Interviewer: The target is an HTH iclR-type domain-containing protein from Mesorhizobium: MPGNGRTVGMLNSPKERAKRCILIEMMLGIQEAIAKLEFDGEVSLVLMAVRLGHYQGKPLDITSLAGATSLPRTTVLRHIRLLEANDRIAIKRGSRRTVVTLNGKAETKFTKPFYQRVERIVREASRDLSILDTKTID

The starting nanobody, numbered sequentially, is: QVQLQESGGGLVQAGGSLRLSCAASGSIFFTNKMGWYRQAPGKQREFVAISFYGLTEYAGSVKGRFTISRDNAKNTVYLQMNSLEPEDTAVYYCNVSRWGENYWGQGTQVTVSA

Predicted structure:
């Protein structure tokens, strides 16, 4: 492809800057929503990965949780023990693998409002990007 | 917190013009999705205009007649309303949106007589 050399103008065009602002605002808003949960960000991230596996009917093992969260395996183990102690997850130990599922107290008063707010943030960003796509910006 | 104060509403004859202002105070922001909505008696609140990230967008019914603008130094958004029609009669609300939260003013009445 002869056109793969980009100019600074393409990287910093008004349209590109608007797109980055929209995406950054979305990510900052999601981070703020996570910061209001009951656990710190890394623990909350591990719980989200456990929740994903549980909802998909494919509970994740420790190695998969580490991959999904981009956290070291030893860090994931520490967070899982904390979540188990708070009755959010259950650890099922087999001879070769440890898998993690949600427990009965995984649904808290924070759960539904969090996902509702994240959904609003994402939908708002999506609408803004759609508007941007229809505009000519010099 | 965020507080919004609309002004500039009133009674005007069809074909006339009004300029609405919305001043934002509190720890806001320049991210800066500011807009206007309106609600006529017995109807649901509807979108009028929005300004964000160097973009503007208008409801089809007001495009070409209304212009949104802003003064970032004053944290103020304006709505210039020209060629007003009786169906533009409504309470006009300023809106600021941030991180999935919406902030609304108390509204300013615009009445367009035939």
């Amino acid at each position: 492809m002869p056109g793969n050399g980009r100019t600074v103008g393409m990287l910093n065009s008004p349209k590109e800057r608007a797109k980055r602002c929209i995406l950054i605002e979305m990510m900052l808003g999601i981070q703020e929503a996570i910061a209001k949960l009951e656990f710190d960000g890394e623990v909350s991230l591990v719980l989200m990965a456990v929740r994903l596996g549980h909802y998909q009917g494919k509970p994740l093992d420790i190695t998969s949780l580490a991959g999904a969260t981009s956290l070291p395996r030893t860090t994931v183990l520490r967070h899982i023990r904390l979540l188990e102690a708070n009755d959010r997850i259950a650890i099922k130990r087999g001879s070769r693998r440890t898998v993690v599922t949600l427990n009965g107290k995984a649904e808290t008063k924070f759960t539904k409002p969090f996902y509702q707010r994240v959904e609003r943030i994402v939908r708002e960003a999506s609408r803004d990007l759609s508007i941007l796509d229809t505009k000519t910006i010099d | 917190q965020v507080q919004l104060q609309e002004s500039g509403g009133g009674l005007v004859q069809a074909g006339g013009s009004l300029r609405l202002s919305c001043a934002a105070s509190g720890s806001i922001f320049f991210t800066n999705k500011m807009g206007w909505y309106r609600q006529a008696p017995g109807k649901q609140r509807e979108f009028v205009a929005i300004s964000f990230y160097g973009l503007t967008e208008y409801a089809g019914s007001v495009k070409g007649r209304f212009t949104i603008s802003r003064d970032n130094a004053k944290n103020t958004v304006y709505l210039q309303m020209n060629s007003l029609e009786p169906e533009d009669t409504a309470v006009y609300y300023c809106n600021v949106s941030r991180w999935g939260e919406n902030y609304w003013g108390q509204g300013t009445q615009v009445t367009v007589s035939a």

Designer: Every structure and binding effect here is a computed prediction, plausible perhaps, but unmeasured.

Interviewer: The first trial is E101I, in the binder's CDR3, where E101 forms a salt bridge with target R117. Would this variant bind more weakly or more strongly than the starting design?

Designer: More weakly, the prediction says. No reliable binding pose emerges, perhaps because isoleucine cannot pair with the arginine's charge.

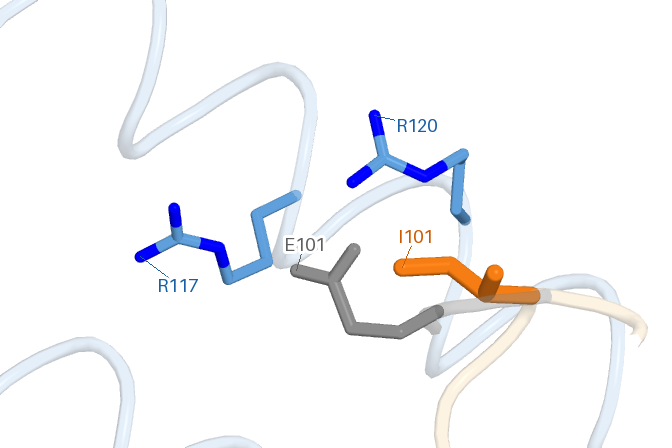
E101I beside target R117 and R120, with the old side chain gray, the new one orange and target residues blue. Throughout, dashed lines are the polar contacts of just the one model drawn; the discussion ignores those that don't recur across predictions.

Interviewer: In CDR2, binder L55 rests against target L132 and I137, and T56 has a backbone hydrogen bond to target K135. Do L55R and T56V together improve recognition?

Designer: No, predicted recognition worsens, and the binder's placement is uncertain. Arginine may suit that hydrophobic patch poorly, but the two mutations can't be separated.

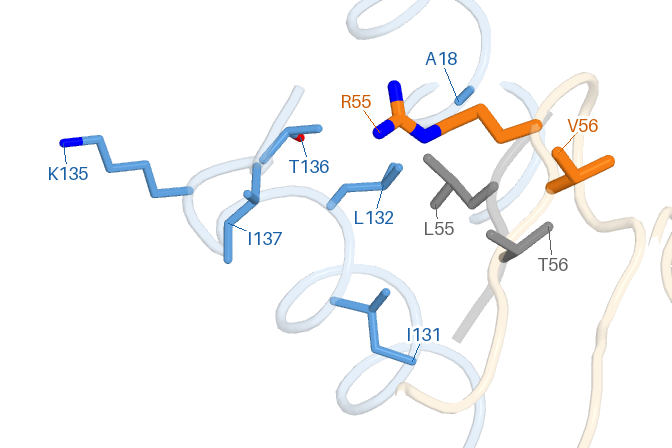
L55R and T56V near target L132, K135 and I137.

Interviewer: In CDR3, W99 hydrogen-bonds to target E25, lies against L28, G29 and E32, and has a backbone bond to R117. Binder N102 has no lasting contact. Is the binder improved by W99F with N102H?

Designer: It appears so in the model, and this becomes the running best. F99 gives up the E25 hydrogen bond but packs there and keeps the other contacts, while H102 touches and hydrogen-bonds to target E124. Either mutation could be responsible.

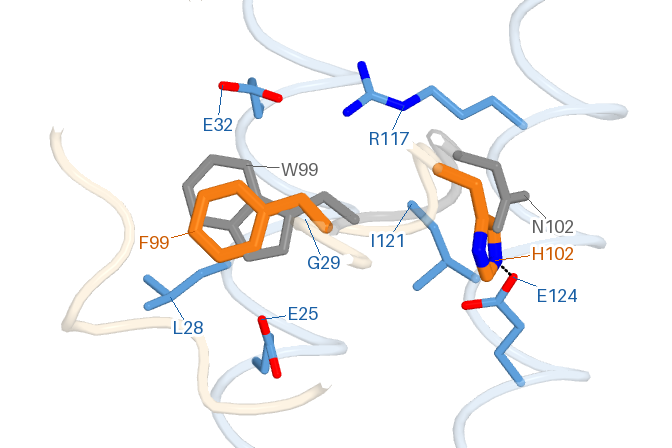
W99F and N102H with target E25, L28, G29, E32 and E124.

Interviewer: F99L replaces that new ring lying across target E25, L28, G29 and E32. Does it lose or gain affinity?

Designer: It loses predicted affinity, with no convincing pose. Leucine may cover this stretch of helix less well than a flat ring.

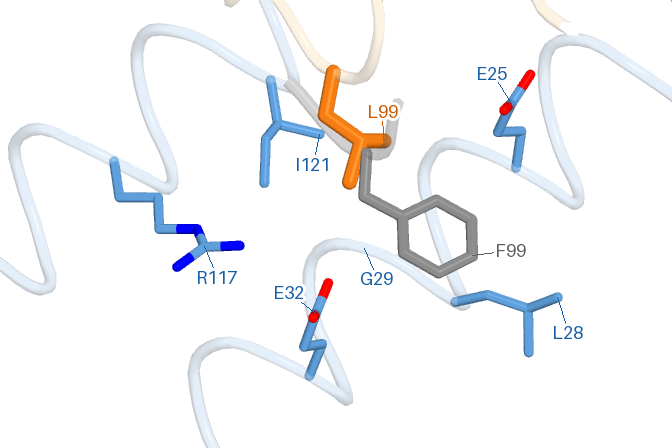
F99L near target E25, L28, G29 and E32.

Interviewer: In the running best, binder L55 only grazes target A18, L132 and K135. Assume L55I is introduced. Is binding predicted to drop?

Designer: No, it's predicted to rise, and I55 is carried forward. It settles against target L132, K135 and I137. Branching nearer the backbone probably fits this patch better, with no loss of hydrophobic character.

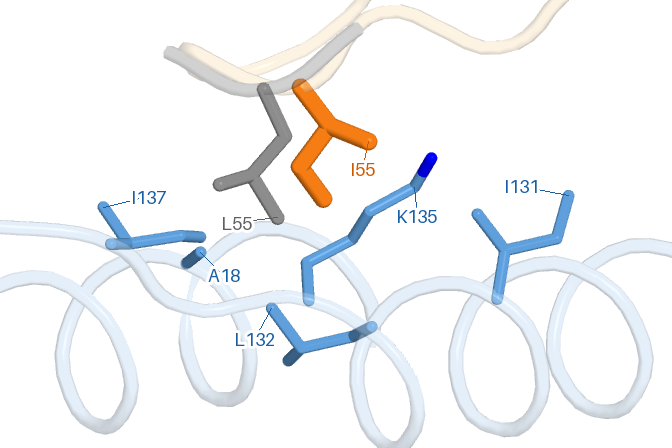
L55I beside target L132, K135 and I137.

Interviewer: Binder E57, in CDR2, touches target I131 and pairs with K135, while E101 touches and pairs with target R117. If the running best acquires E57D and E101P, which way does binding move?

Designer: Downward, by prediction. D57 keeps its salt bridge, but P101 makes no stable contact. Binder F99 also loses target E32, and G100 loses its backbone bond to target R120. Proline plausibly distorts the loop as well as removing a charge, though this trial doesn't isolate it.

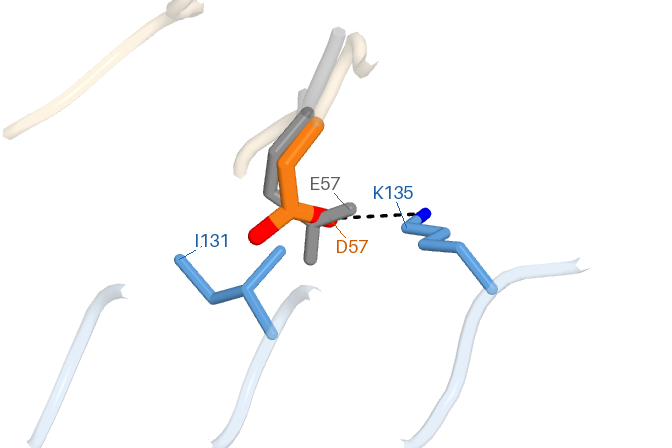
E57D beside target I131 and K135.

Interviewer: F99L comes up again, now with I55 present, replacing the ring on target E25, L28, G29 and E32. Weaker or stronger than the running best?

Designer: Weaker, the model suggests. This time there is a pose: L99 touches target E25 and L28 and makes backbone bonds to E25 and R117, but misses G29 and E32. Binder F30 gains target L28, while G100 loses R120. Reduced coverage of the helix may explain it.

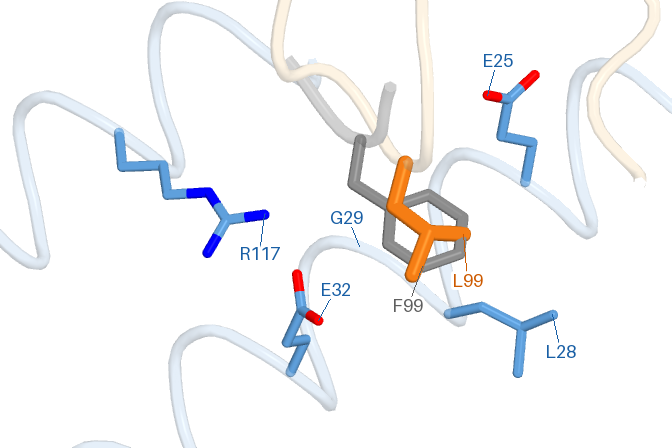
F99L with target E25, L28, G29, E32 and R117.

Interviewer: Does F99I, replacing the same ring, improve recognition?

Designer: No, computed recognition worsens. I99 touches only target G29, and the backbone bond to R117 goes. With both aliphatic replacements falling short, the site seems to prefer an aromatic face.

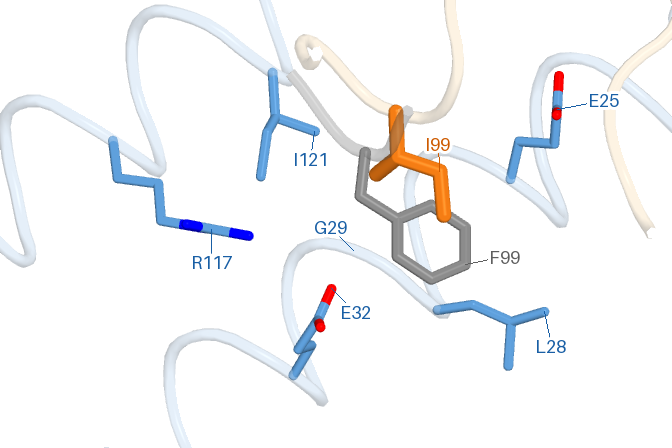
F99I near target E25, L28, G29 and E32.

Interviewer: Binder G100, in CDR3, contributes only a backbone hydrogen bond to target R120. Is the binder improved by G100Y?

Designer: Greatly, according to the prediction, making this the running best. Y100 packs against target E25, M26, I121, E124, A125 and D128, and hydrogen-bonds to D128. It apparently fills space between two helices that glycine leaves empty, burying its ring while giving its hydroxyl a partner. Binder F99 gains a backbone bond to target E25 but leaves G29, and T56 loses its bond to target K135.

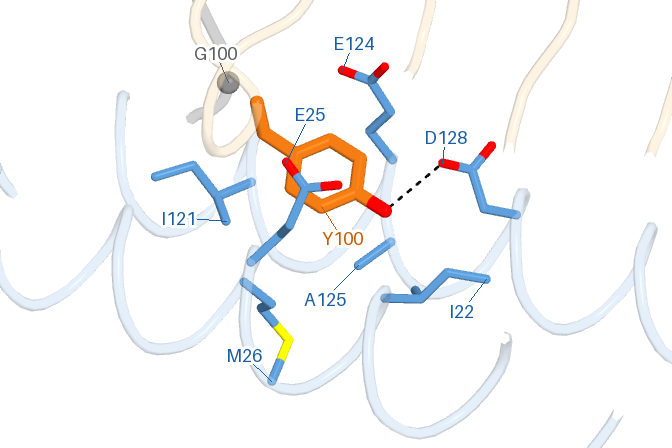
G100Y among target E25, M26, I121, E124, A125 and D128.

Interviewer: In CDR2, Y53 covers target A18, C21, I22 and E25, and hydrogen-bonds to E25. Does Y53S lose or gain affinity?

Designer: It is expected to lose affinity. S53 reaches only target A18. Serine has a hydroxyl but presumably lacks the reach and surface, and new contacts from binder F52 to target I22 and binder T56 to target K135 don't compensate.

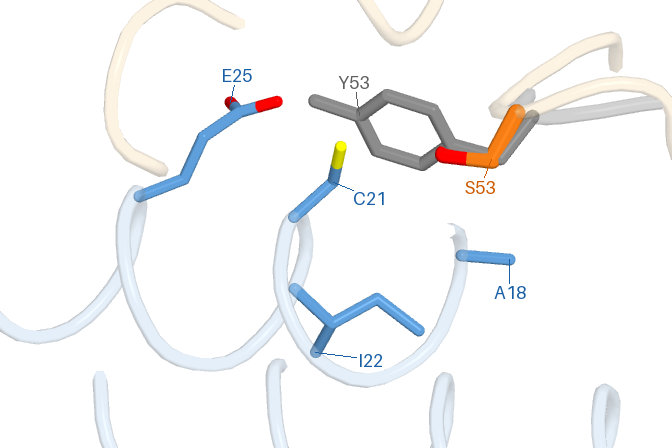
Y53S beside target A18, C21, I22 and E25.

Interviewer: Binder F99 now lies on target E25, L28 and E32, with Y100 between the helices. Assume F99L and Y100E are introduced together. Is binding predicted to drop?

Designer: Yes, it's predicted to drop sharply. L99 packs only on target G29. E100 finds a salt bridge with target R127, but loses most of tyrosine's contacts and sits near the like-charged E124. Binder R98 gains a salt bridge to target E25, while binder Y53, E101 and H102 each lose a polar bond. Charge repulsion and lost packing probably both matter, and F99L already fares poorly alone.

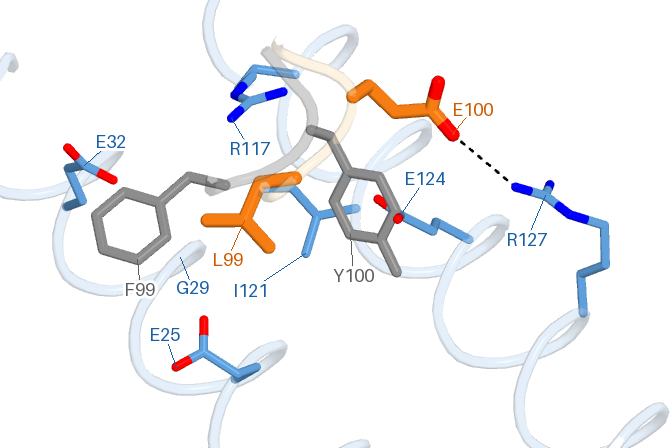
Y100E and F99L near target G29, E124 and R127, with the old binder laid onto the new pose.

Interviewer: Binder E57 leans on target I131 and K135 and pairs with the lysine. With E57D alone, which way does binding move?

Designer: Probably nowhere; the prediction stays about flat, and E57 is retained. D57 loses the packing but keeps the salt bridge, so charge seems to matter more than length. That also points to E101P as the likelier cause of the earlier paired loss.

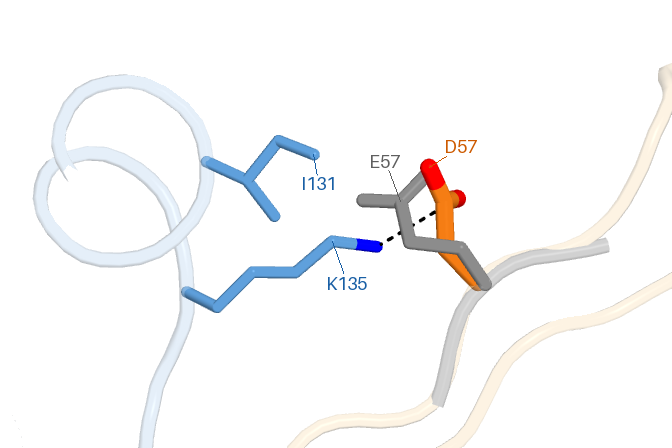
E57D with target I131 and K135.

Interviewer: In CDR2, F52 contacts target D128 and I131, and I55 contacts target I131, L132, K135 and I137. Would F52L with I55T bind more weakly or more strongly?

Designer: More weakly, as modelled. L52 keeps its contacts and adds target L132, but T55 holds only K135. I suspect the smaller, more polar threonine, although neither mutation appears alone.

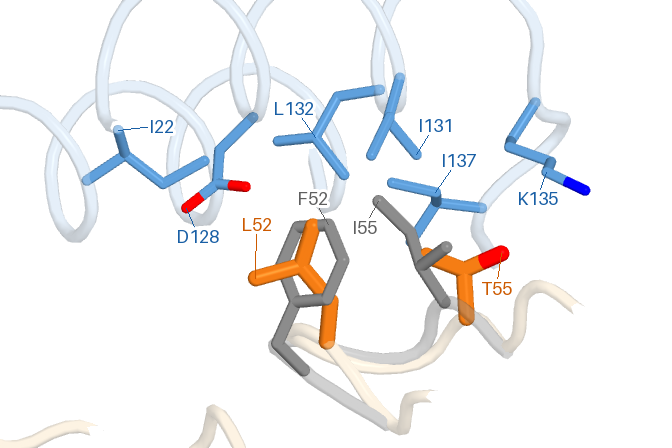
I55T and F52L near target D128, I131, L132, K135 and I137.

Interviewer: Binder G54, also in CDR2, just brushes target I137, and E57 pairs with target K135. Do G54R and E57L improve recognition?

Designer: No, recognition is predicted to worsen. R54 packs against target I137 and hydrogen-bonds to the backbone of D138, but L57 touches only I131, and binder Y53 stops packing against target E25. The missing salt bridge may outweigh the gains, or replacing glycine may strain the loop.

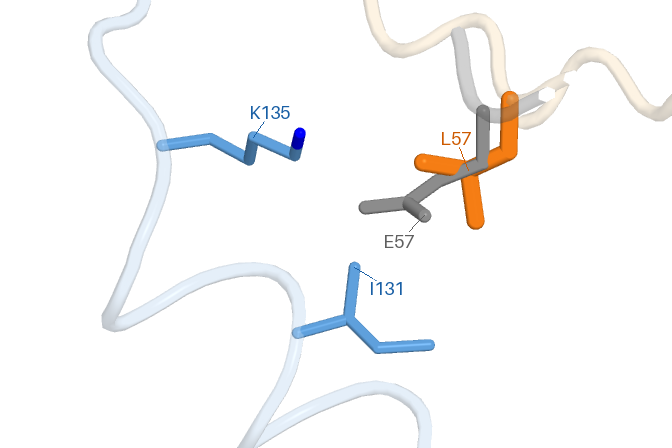
E57L beside target I131 and K135.

Interviewer: Binder I55 sits on the patch around target L132, and Y100 lies between the helices, bonded to target D128. Is the binder improved by I55D with Y100W?

Designer: It appears not; predicted binding is far worse, and no dependable pose remains. A charge on the hydrophobic patch and a bulkier ring between the helices could each contribute.

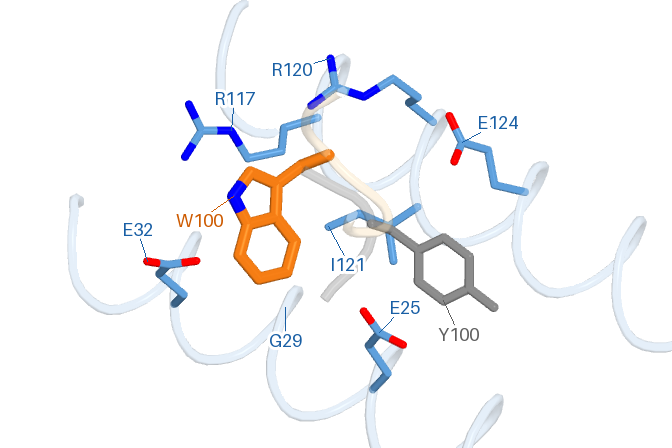
Y100W near target E25, I121 and E124.

Interviewer: Y53W replaces the tyrosine spanning target A18, C21, I22 and E25. Does it lose or gain affinity?

Designer: It loses affinity in the model. W53 keeps target A18 and C21 but loses I22 and E25, hydrogen bond included. Since serine also falls short, tyrosine's particular shape and hydroxyl placement seem to count.

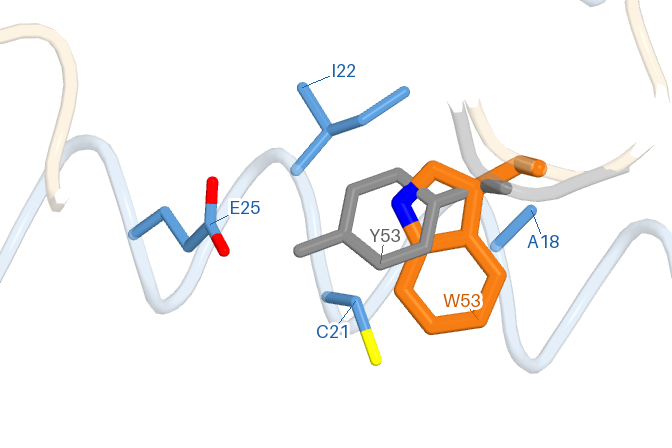
Y53W with target A18, C21, I22 and E25.

Interviewer: Assume Y100W is introduced alone, replacing the tyrosine nestled among target M26, I121, A125 and D128. Is binding predicted to drop?

Designer: Yes, steeply. W100 keeps most contacts, including a hydrogen bond to target D128, and adds I22, so its own contacts don't explain the loss. However, binder K33, in CDR1, loses its salt bridge to target E124, binder H102 stops packing there, and binder Y53 stops packing on target E25. The larger ring may push its neighbours out of place.

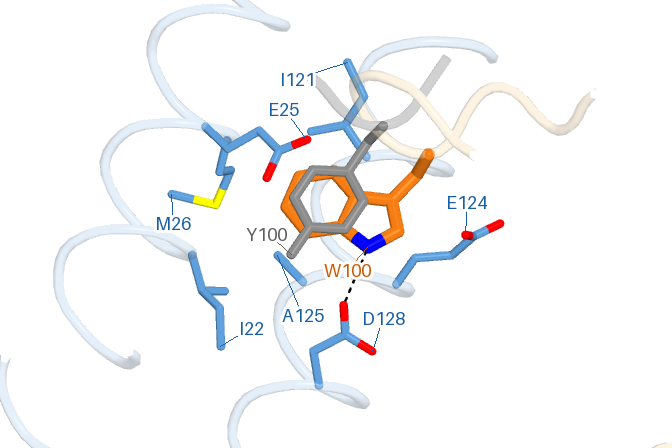
Y100W among target I22, E25, M26, I121, E124, A125 and D128.

Interviewer: Which design is best overall?

Designer: The one carrying L55I, W99F, G100Y and N102H. It is predicted to bind far better than the start, with a confidently modelled interface: QVQLQESGGGLVQAGGSLRLSCAASGSIFFTNKMGWYRQAPGKQREFVAISFYGITEYAGSVKGRFTISRDNAKNTVYLQMNSLEPEDTAVYYCNVSRFYEHYWGQGTQVTVSA

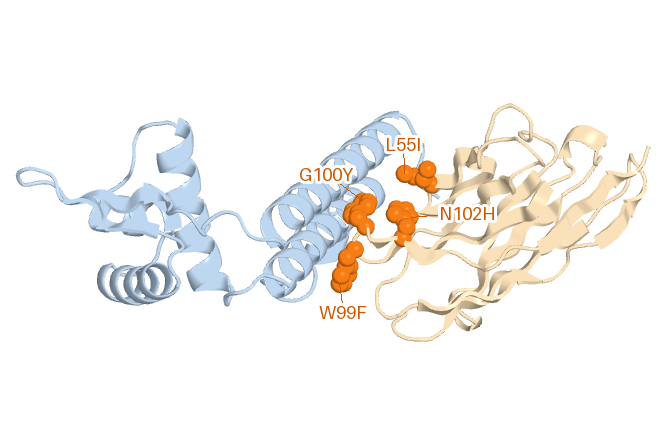
The final complex, with the target pale blue, the binder pale orange and side chains differing from the start as orange spheres.

Interviewer: What does this target want from a binder?

Designer: The predictions favor a well-fitted aromatic core: tyrosine at binder position 100, between the helices and bonded to target D128; phenylalanine at 99, over target E25, L28 and E32; and tyrosine at 53, reaching from target A18 to E25. They also favor isoleucine at 55, on the patch around target L132, next to binder F52 on target I131.

Around that core, they favor complementary charges: an acid at binder 57 for target K135, and glutamate at 101 for target R117. Binder K33 pairs with target E124 and D128, binder R98 pairs with target E32, and binder H102 bonds to target E124, though none of those three is varied alone.

They disfavor tryptophan at 53 or 100, serine at 53, aliphatic side chains at 99, and losing the acid at 101. On evidence from paired mutations only, they also argue against an acid at 100, polar or charged residues at 55, and an uncharged 57.